A glutamate on a helix of the Lactococcus excisionase marks the site examined here, lying between acidic loop residues and a patch of hydrophobic side chains. The binder is a helical minibinder of 83 residues. All structures and effects on binding described here are computed by a predictive model, and none is measured.

Target sequence: MDINNFPDKLFTKKQLLEKFFPAIHKSTLERYMRDINKNDDFKEIISRPTSQMTLINAKGFFLYLKYKESQLHK

Starting binder sequence: MSHEEKVAAVVAALEAGDAKDPKALYREAGRLARDPRVREVSVAVLKRLIAVFNEGRKIPDLENMLQLKIERLKRLIAEKEAQ

Predicted structure:
């Protein structure tokens, strides 16, 4: 997957999975989001403009997944 | 110190290449890049910041985080140059 296929734009959880990450189940995304919120390097990719709305940066999430992959090989 | 001066100082320290804790210094530069006041920083200093971030990507723990910063800085530079 090429980084240029992932826009630096915000999407809802449903849009993110449907448009960019169809192999990722919603429960898996929610687990990743909990981990991202604890990571000072990546927490900025999640935005909550209201209490009822959660948005995720698609390019940022792709880079988070690459980061997680690199950590498995430590 | 102005935000420009803070960014320039961290960039200069990274360019010198003799920091005792390079990861911490890259993370400080990342925090300065995340600050909304980064929009006030000159294009010349922003380009130097991208250059040190590209060098910092050689550190595996930082590679993808710094790539995110680089993408955002390139977008900011493009916006400034379009005006």
């Amino acid at each position: 997957m090429d980084i240029n296929n992932f826009p630096d734009k915000l999407f809802t959880k449903k849009q993110l999975l449907e448009k960019f990450f169809p192999a990722i189940h919603k429960s898996t995304l929610e687990r990743y989001m909990r981990d991202i919120n604890k990571n000072d390097d990546f927490k900025e990719i999640i935005s909550r403009p209201t209490s009822q709305m959660t948005l995720i940066n698609a390019k940022g999430f792709f880079l988070y997944l690459k980061y997680k992959e690199s950590q498995l090989h430590k | 110190m102005s935000h420009e001066e803070k960014v320039a100082a961290v960039v200069a320290a990274l360019e010198a290449g003799d920091a005792k804790d390079p990861k911490a210094l890259y993370r400080e530069a990342g925090r300065l890049a995340r600050d909304p006041r980064v929009r006030e920083v000159s294009v010349a200093v922003l380009k130097r910041l991208i250059a040190v971030f590209n060098e910092g990507r050689k550190i595996p723990d930082l590679e993808n985080m710094l790539q995110l910063k680089i993408e955002r800085l390139k977008r900011l530079i493009a916006e400034k140059e379009a005006q």

At the start, binder helix 5 supplies most of the interface. Its Lys69, Arg72 and Arg75 form salt bridges with target Glu44 or Asp8, while its Met65 and Leu68 rest against target Phe42 and Leu63, respectively. From helix 2, binder Arg27 and Arg34 reach target Asp41 and Asp40. This design is the current lead until another improves on it.

The first design combines R72M and R75F, and predicted binding is weaker. Binder Met72 still lies against target Glu44 but cannot reproduce the arginine's salt bridges to Glu44 and Asp8. Binder Phe75 only grazes target Asp8, where arginine offered a salt bridge and a backbone hydrogen bond. Hydrophobic side chains probably suit this acidic patch poorly, although the effects of the two edits cannot be separated.

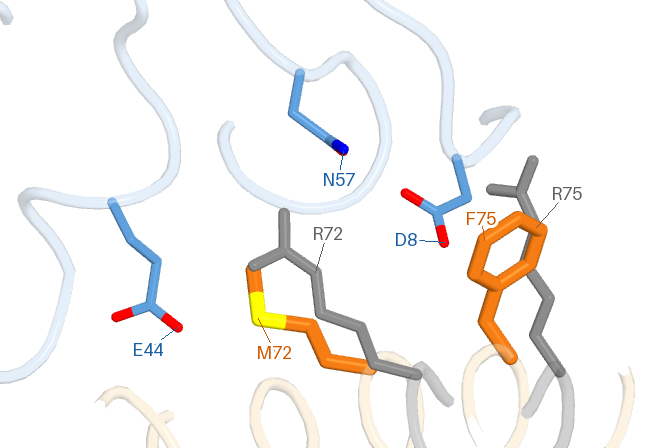
R72M and R75F beside target Asp8, Glu44 and Asn57, with old side chains in gray, new ones in orange and target residues in blue. Throughout, dashed lines are the polar contacts of just the one model drawn; the text follows the consensus of the predictions, so the two can differ.

With N64E, in helix 5, predicted binding is stronger. Binder Glu64 keeps the asparagine's contacts with target Leu63, Lys66 and Tyr67 and also reaches Phe42, suggesting that the longer side chain fits better. Elsewhere, binder Leu68 gains contact with target Ile45, while binder Arg72 loses its bridge to target Asp8. This design becomes the current lead.

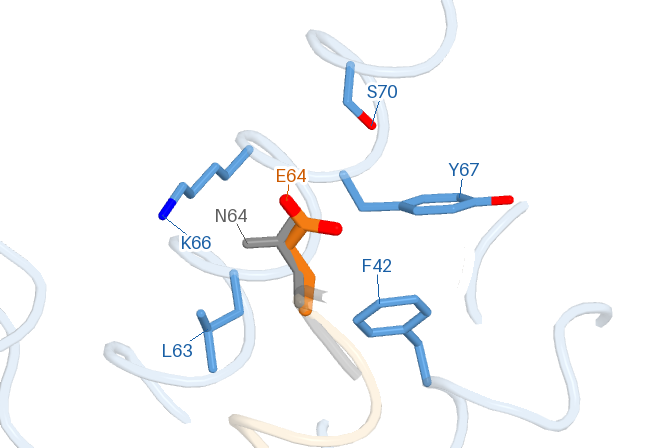
N64E among target Phe42, Leu63, Lys66, Tyr67 and Ser70.

Pairing D61E with E63K leaves predicted binding essentially unchanged. The binder's loop residue Asp61 hydrogen-bonds to target Gln71 and pairs with target Lys74, whereas Glu61 merely brushes target Tyr67. Binder position 63, in helix 5, makes no lasting contact in either form. The contacts do not explain why the losses are tolerated, and neither edit is kept.

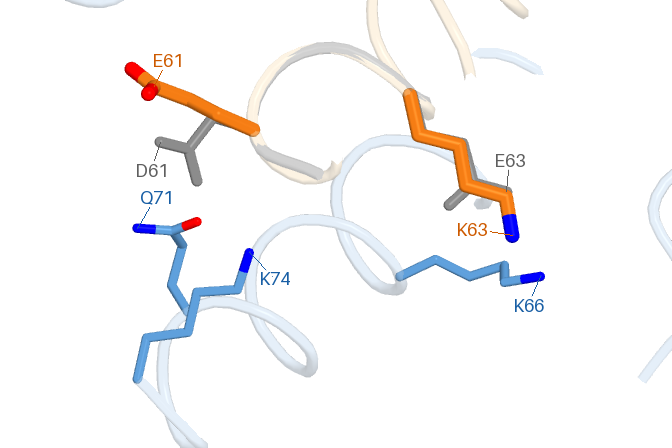
D61E and E63K near target Lys66, Gln71 and Lys74.

R27L and E71F together weaken predicted binding. Binder Leu27 gives up the salt bridge to target Asp41. In helix 5, binder Phe71 spreads across target Asp8, Asn57, Lys59, Gly60 and Leu63, but sacrifices the glutamate's bridge to Lys59. The broader contact apparently fails to repay the lost charge pairing, though either edit could be responsible.

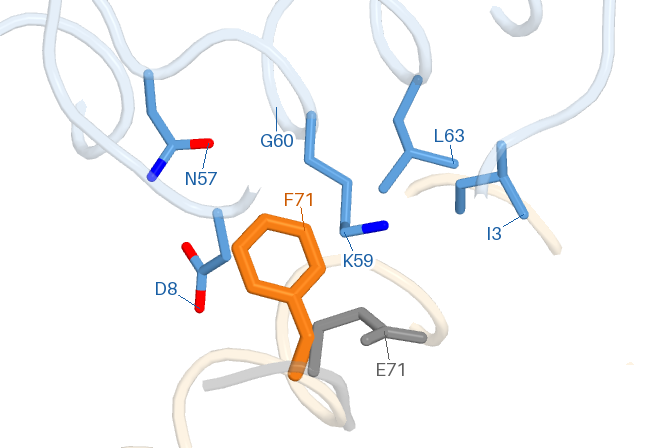
E71F with target Ile3, Asp8, Asn57, Lys59, Gly60 and Leu63.

For R27K with K69S, predicted binding is far weaker. Binder Lys27 preserves the salt bridge to target Asp41, but binder Ser69 loses the lysine's bridge to target Glu44 and its hydrogen bond to the Asp41 backbone. Serine is short and uncharged, which makes K69S the likelier cause, although it is not tested alone.

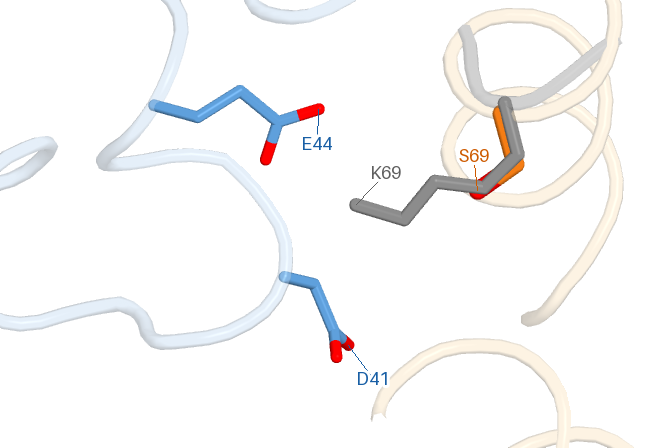
K69S beside target Asp41 and Glu44.

The design carrying E63P and Q67I has weaker predicted binding than the current lead. Binder Gln67 sits against target Ile3 and Leu63, which the shorter, branched isoleucine hardly reaches. Binder Pro63 stays off the target, like the glutamate before it, but might disturb the start of helix 5. Poorer packing, an altered backbone or both could account for the decline.

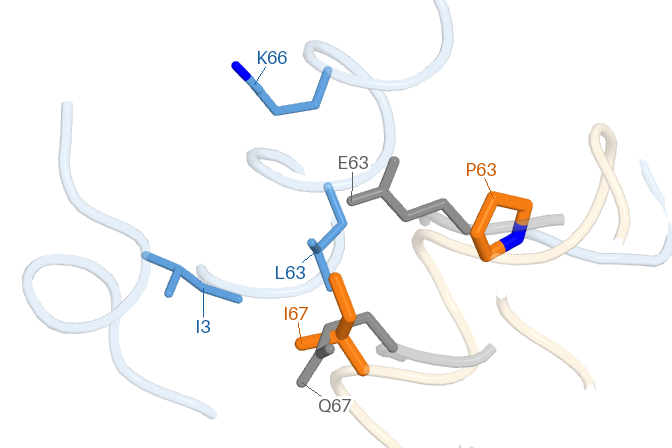
Q67I and E63P near target Ile3, Leu63 and Lys66.

A8V and P22R make predicted binding stronger. Neither binder position, in helices 1 and 2 respectively, engages the target consistently before or after the change, so the contacts offer no explanation. Both edits join N64E in the current lead.

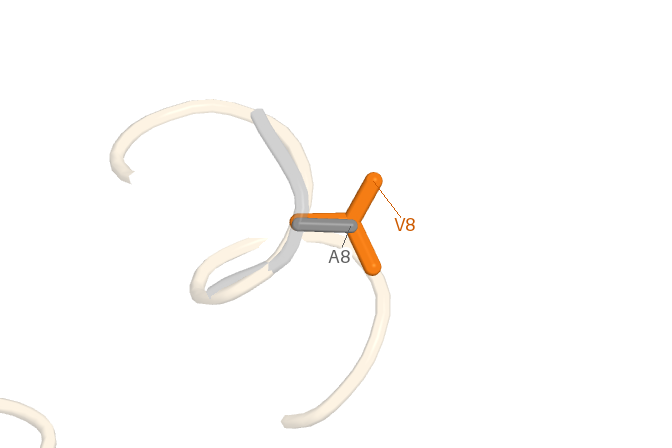
A8V, with no target residue close enough to be drawn.

When D61E is made alone, predicted binding is weaker. The binder again loses its hydrogen bond to target Gln71 and its salt bridge to Lys74, leaving only glancing contact with target Tyr67 and Lys74. Since charge is conserved, the extra methylene probably misplaces the carboxylate. The earlier neutral result may reflect compensation by E63K or the different background. Binder Asp61 stays.

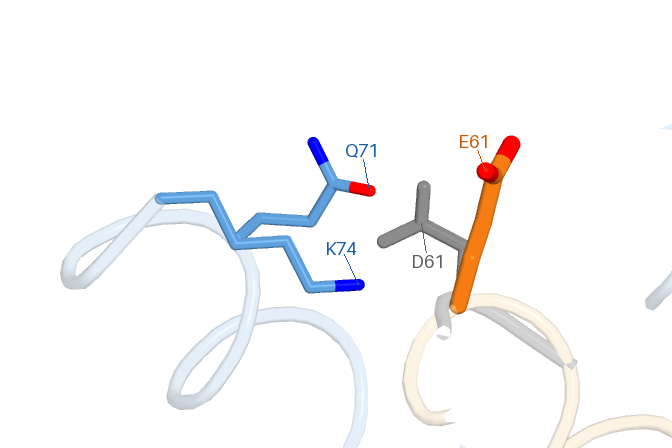
D61E beside target Gln71 and Lys74.

R37E, in helix 3, has no appreciable effect on predicted binding. Neither arginine nor glutamate at this binder position holds a contact with the target, which may be why reversing the charge is tolerated. The edit is not carried forward.

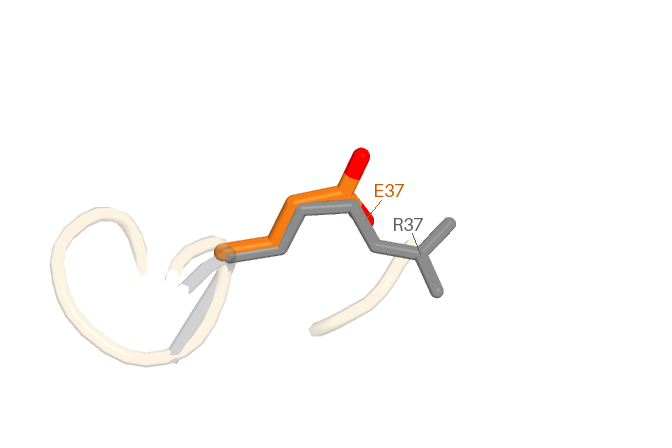
R37E, with no target residue within drawing range.

Combining L25A with E64P gives weaker predicted binding. Binder position 25, in helix 2, has no persistent target partner in either form. Binder Pro64 retains target Leu63, Lys66 and Tyr67 but no longer meets Phe42. The bridge from binder Arg34 to target Asp40 and the hydrogen bond from binder Asp61 to target Gln71 also disappear, perhaps because one or both edits shift the backbone.

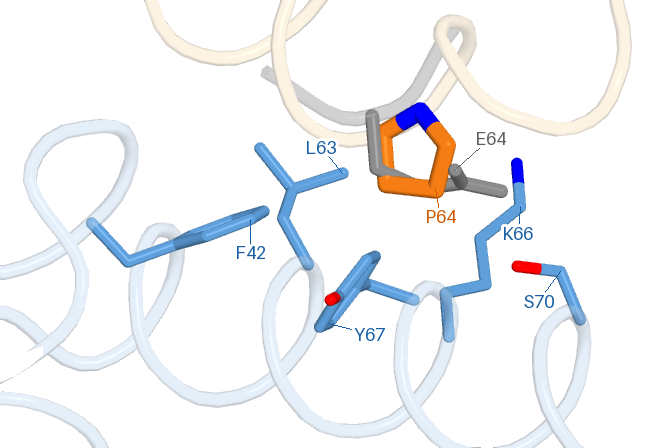
E64P among target Phe42, Leu63, Lys66, Tyr67 and Ser70.

With S2T and R75T, predicted binding strengthens. Binder position 2, in the N-terminal loop, remains free of stable target contacts. Binder Thr75 replaces the arginine's salt bridge and backbone hydrogen bond at target Asp8 with a hydrogen bond to the same residue. A small polar side chain thus seems sufficient here, although the gain cannot be assigned to either edit. Both enter the current lead.

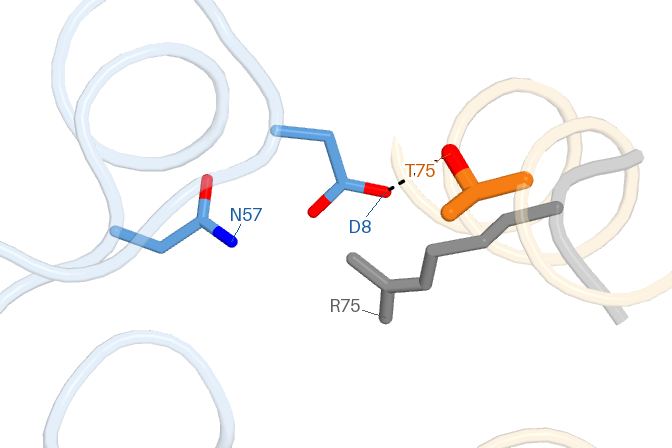
R75T beside target Asp8 and Asn57.

E64P on its own weakens predicted binding. Binder Pro64 keeps target Lys66 and Tyr67 but again loses Phe42, even though binder Leu68 now touches that ring. Of asparagine, glutamate and proline, only glutamate reaches target Phe42 from this position, so reach plausibly matters, perhaps along with a negative charge near target Lys66.

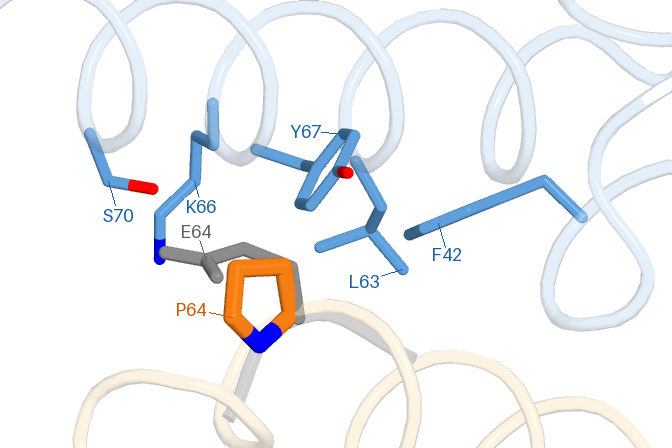
E64P with target Phe42, Leu63, Lys66, Tyr67 and Ser70 around it.

After the single edit R31N, in helix 2, predicted binding is weaker. Binder Arg31 forms a salt bridge with target Asp40, while the shorter, neutral asparagine finds no regular partner. Binder Arg34 also loses its bridge to that aspartate, and binder Lys69 its hydrogen bond to the backbone of target Asp41. The arginine may therefore steady a wider network along this acidic loop.

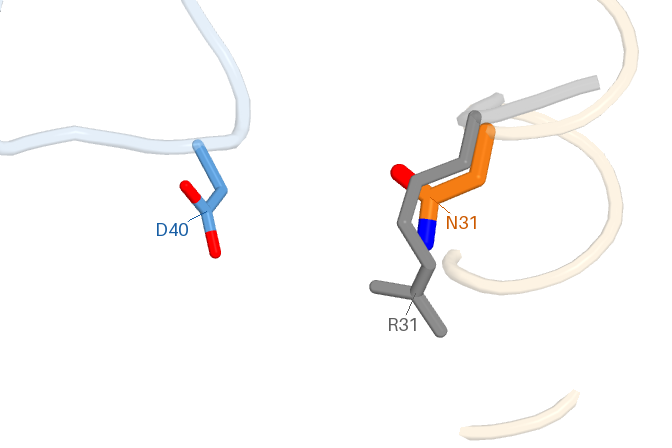
R31N beside target Asp40.

R34N together with L68P makes predicted binding far weaker. In the current lead, binder Arg34 engages target Asp40 and Glu44, and binder Leu68 lies against target Glu44 and Leu63. The variant cannot be placed reliably on the target, so its contacts are unknown. A proline in the middle of helix 5 probably disrupts the main binding element, and losing the arginine may add to the damage.

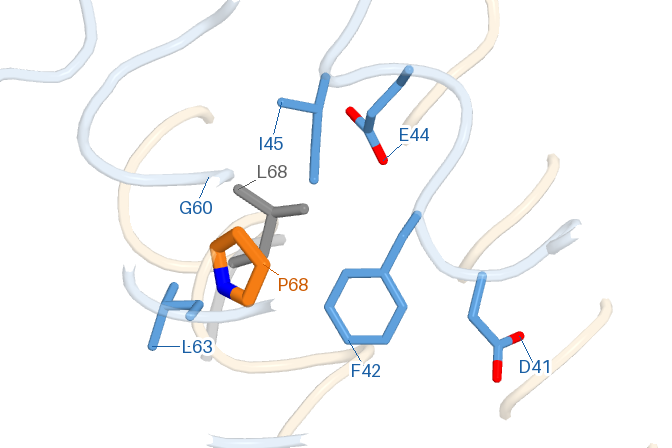
L68P, laid onto the earlier design's pose, with target Asp41, Phe42, Glu44, Ile45, Gly60 and Leu63.

The design with A12E and A13E shows stronger predicted binding. These positions in binder helix 1 form no sustained contact with the target as alanine or as glutamate, so the interface does not account for the gain. Both edits are carried into the current lead.

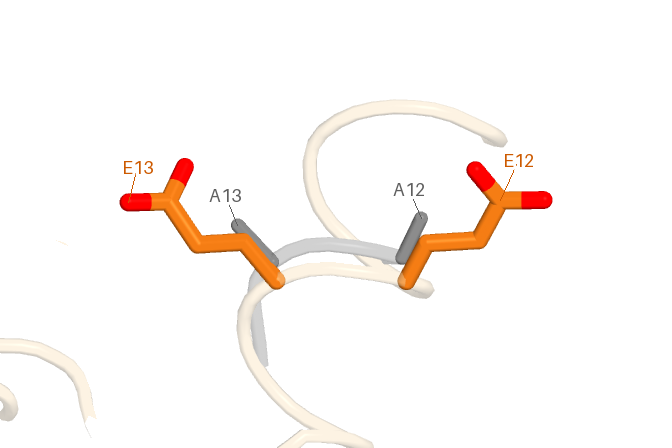
A12E and A13E, with no target residue near enough to show.

With M65I and R72A, predicted binding becomes far weaker. Binder Ile65 keeps the methionine's contacts with target Asp41 and Phe42. Binder Arg72 bridges target Asp8 and Glu44 in the current lead, whereas Ala72 only skims Asp8. Binder Arg31 and Arg34 also lose their bridges to target Asp40. Taken with the earlier R72M design, this points to a need for the arginine, although neither design isolates it.

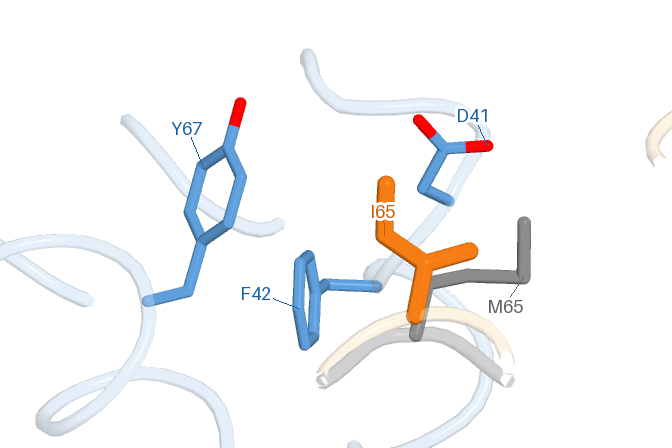
M65I beside target Asp41, Phe42 and Tyr67.

The best design overall carries S2T, A8V, A12E, A13E, P22R, N64E and R75T. Its predicted binding is far stronger than that of the starting binder, and its interface is modelled with confidence.

Final binder sequence: MTHEEKVVAVVEELEAGDAKDRKALYREAGRLARDPRVREVSVAVLKRLIAVFNEGRKIPDLEEMLQLKIERLKTLIAEKEAQ

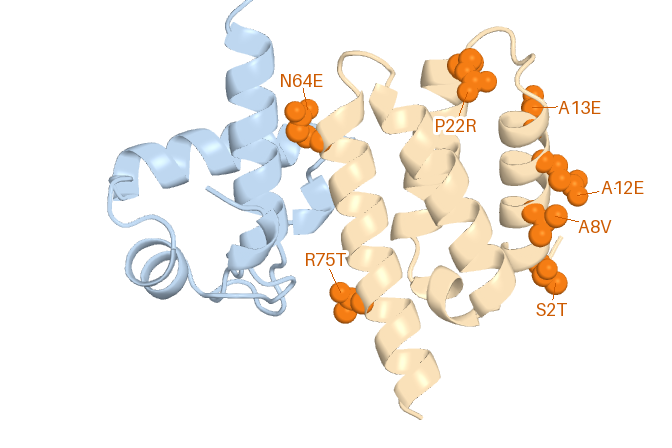
The whole final complex, with the target in pale blue, the binder in pale orange and side chains that differ from the start as orange spheres.

Against this target, the predictions favor long, positively charged side chains facing the acidic residues: binder Arg31 and Arg34 at target Asp40, binder Arg27 at target Asp41, and binder Lys69 and Arg72 at target Glu44. Of these, only Arg31 is tested alone. Beside them, binder Met65, Gln67 and Leu68 cover the hydrophobic surface of target Phe42, Ile45 and Leu63, and position 64 does best as a glutamate that reaches target Phe42. At the edges, the favored binder has a short Asp61 for target Gln71 and Lys74, Glu71 for target Lys59, and a small polar Thr75 for target Asp8. The predictions argue against proline at binder positions 64 and 68, against shortening the side chain at 67, and against trading the central salt bridges for small or hydrophobic residues.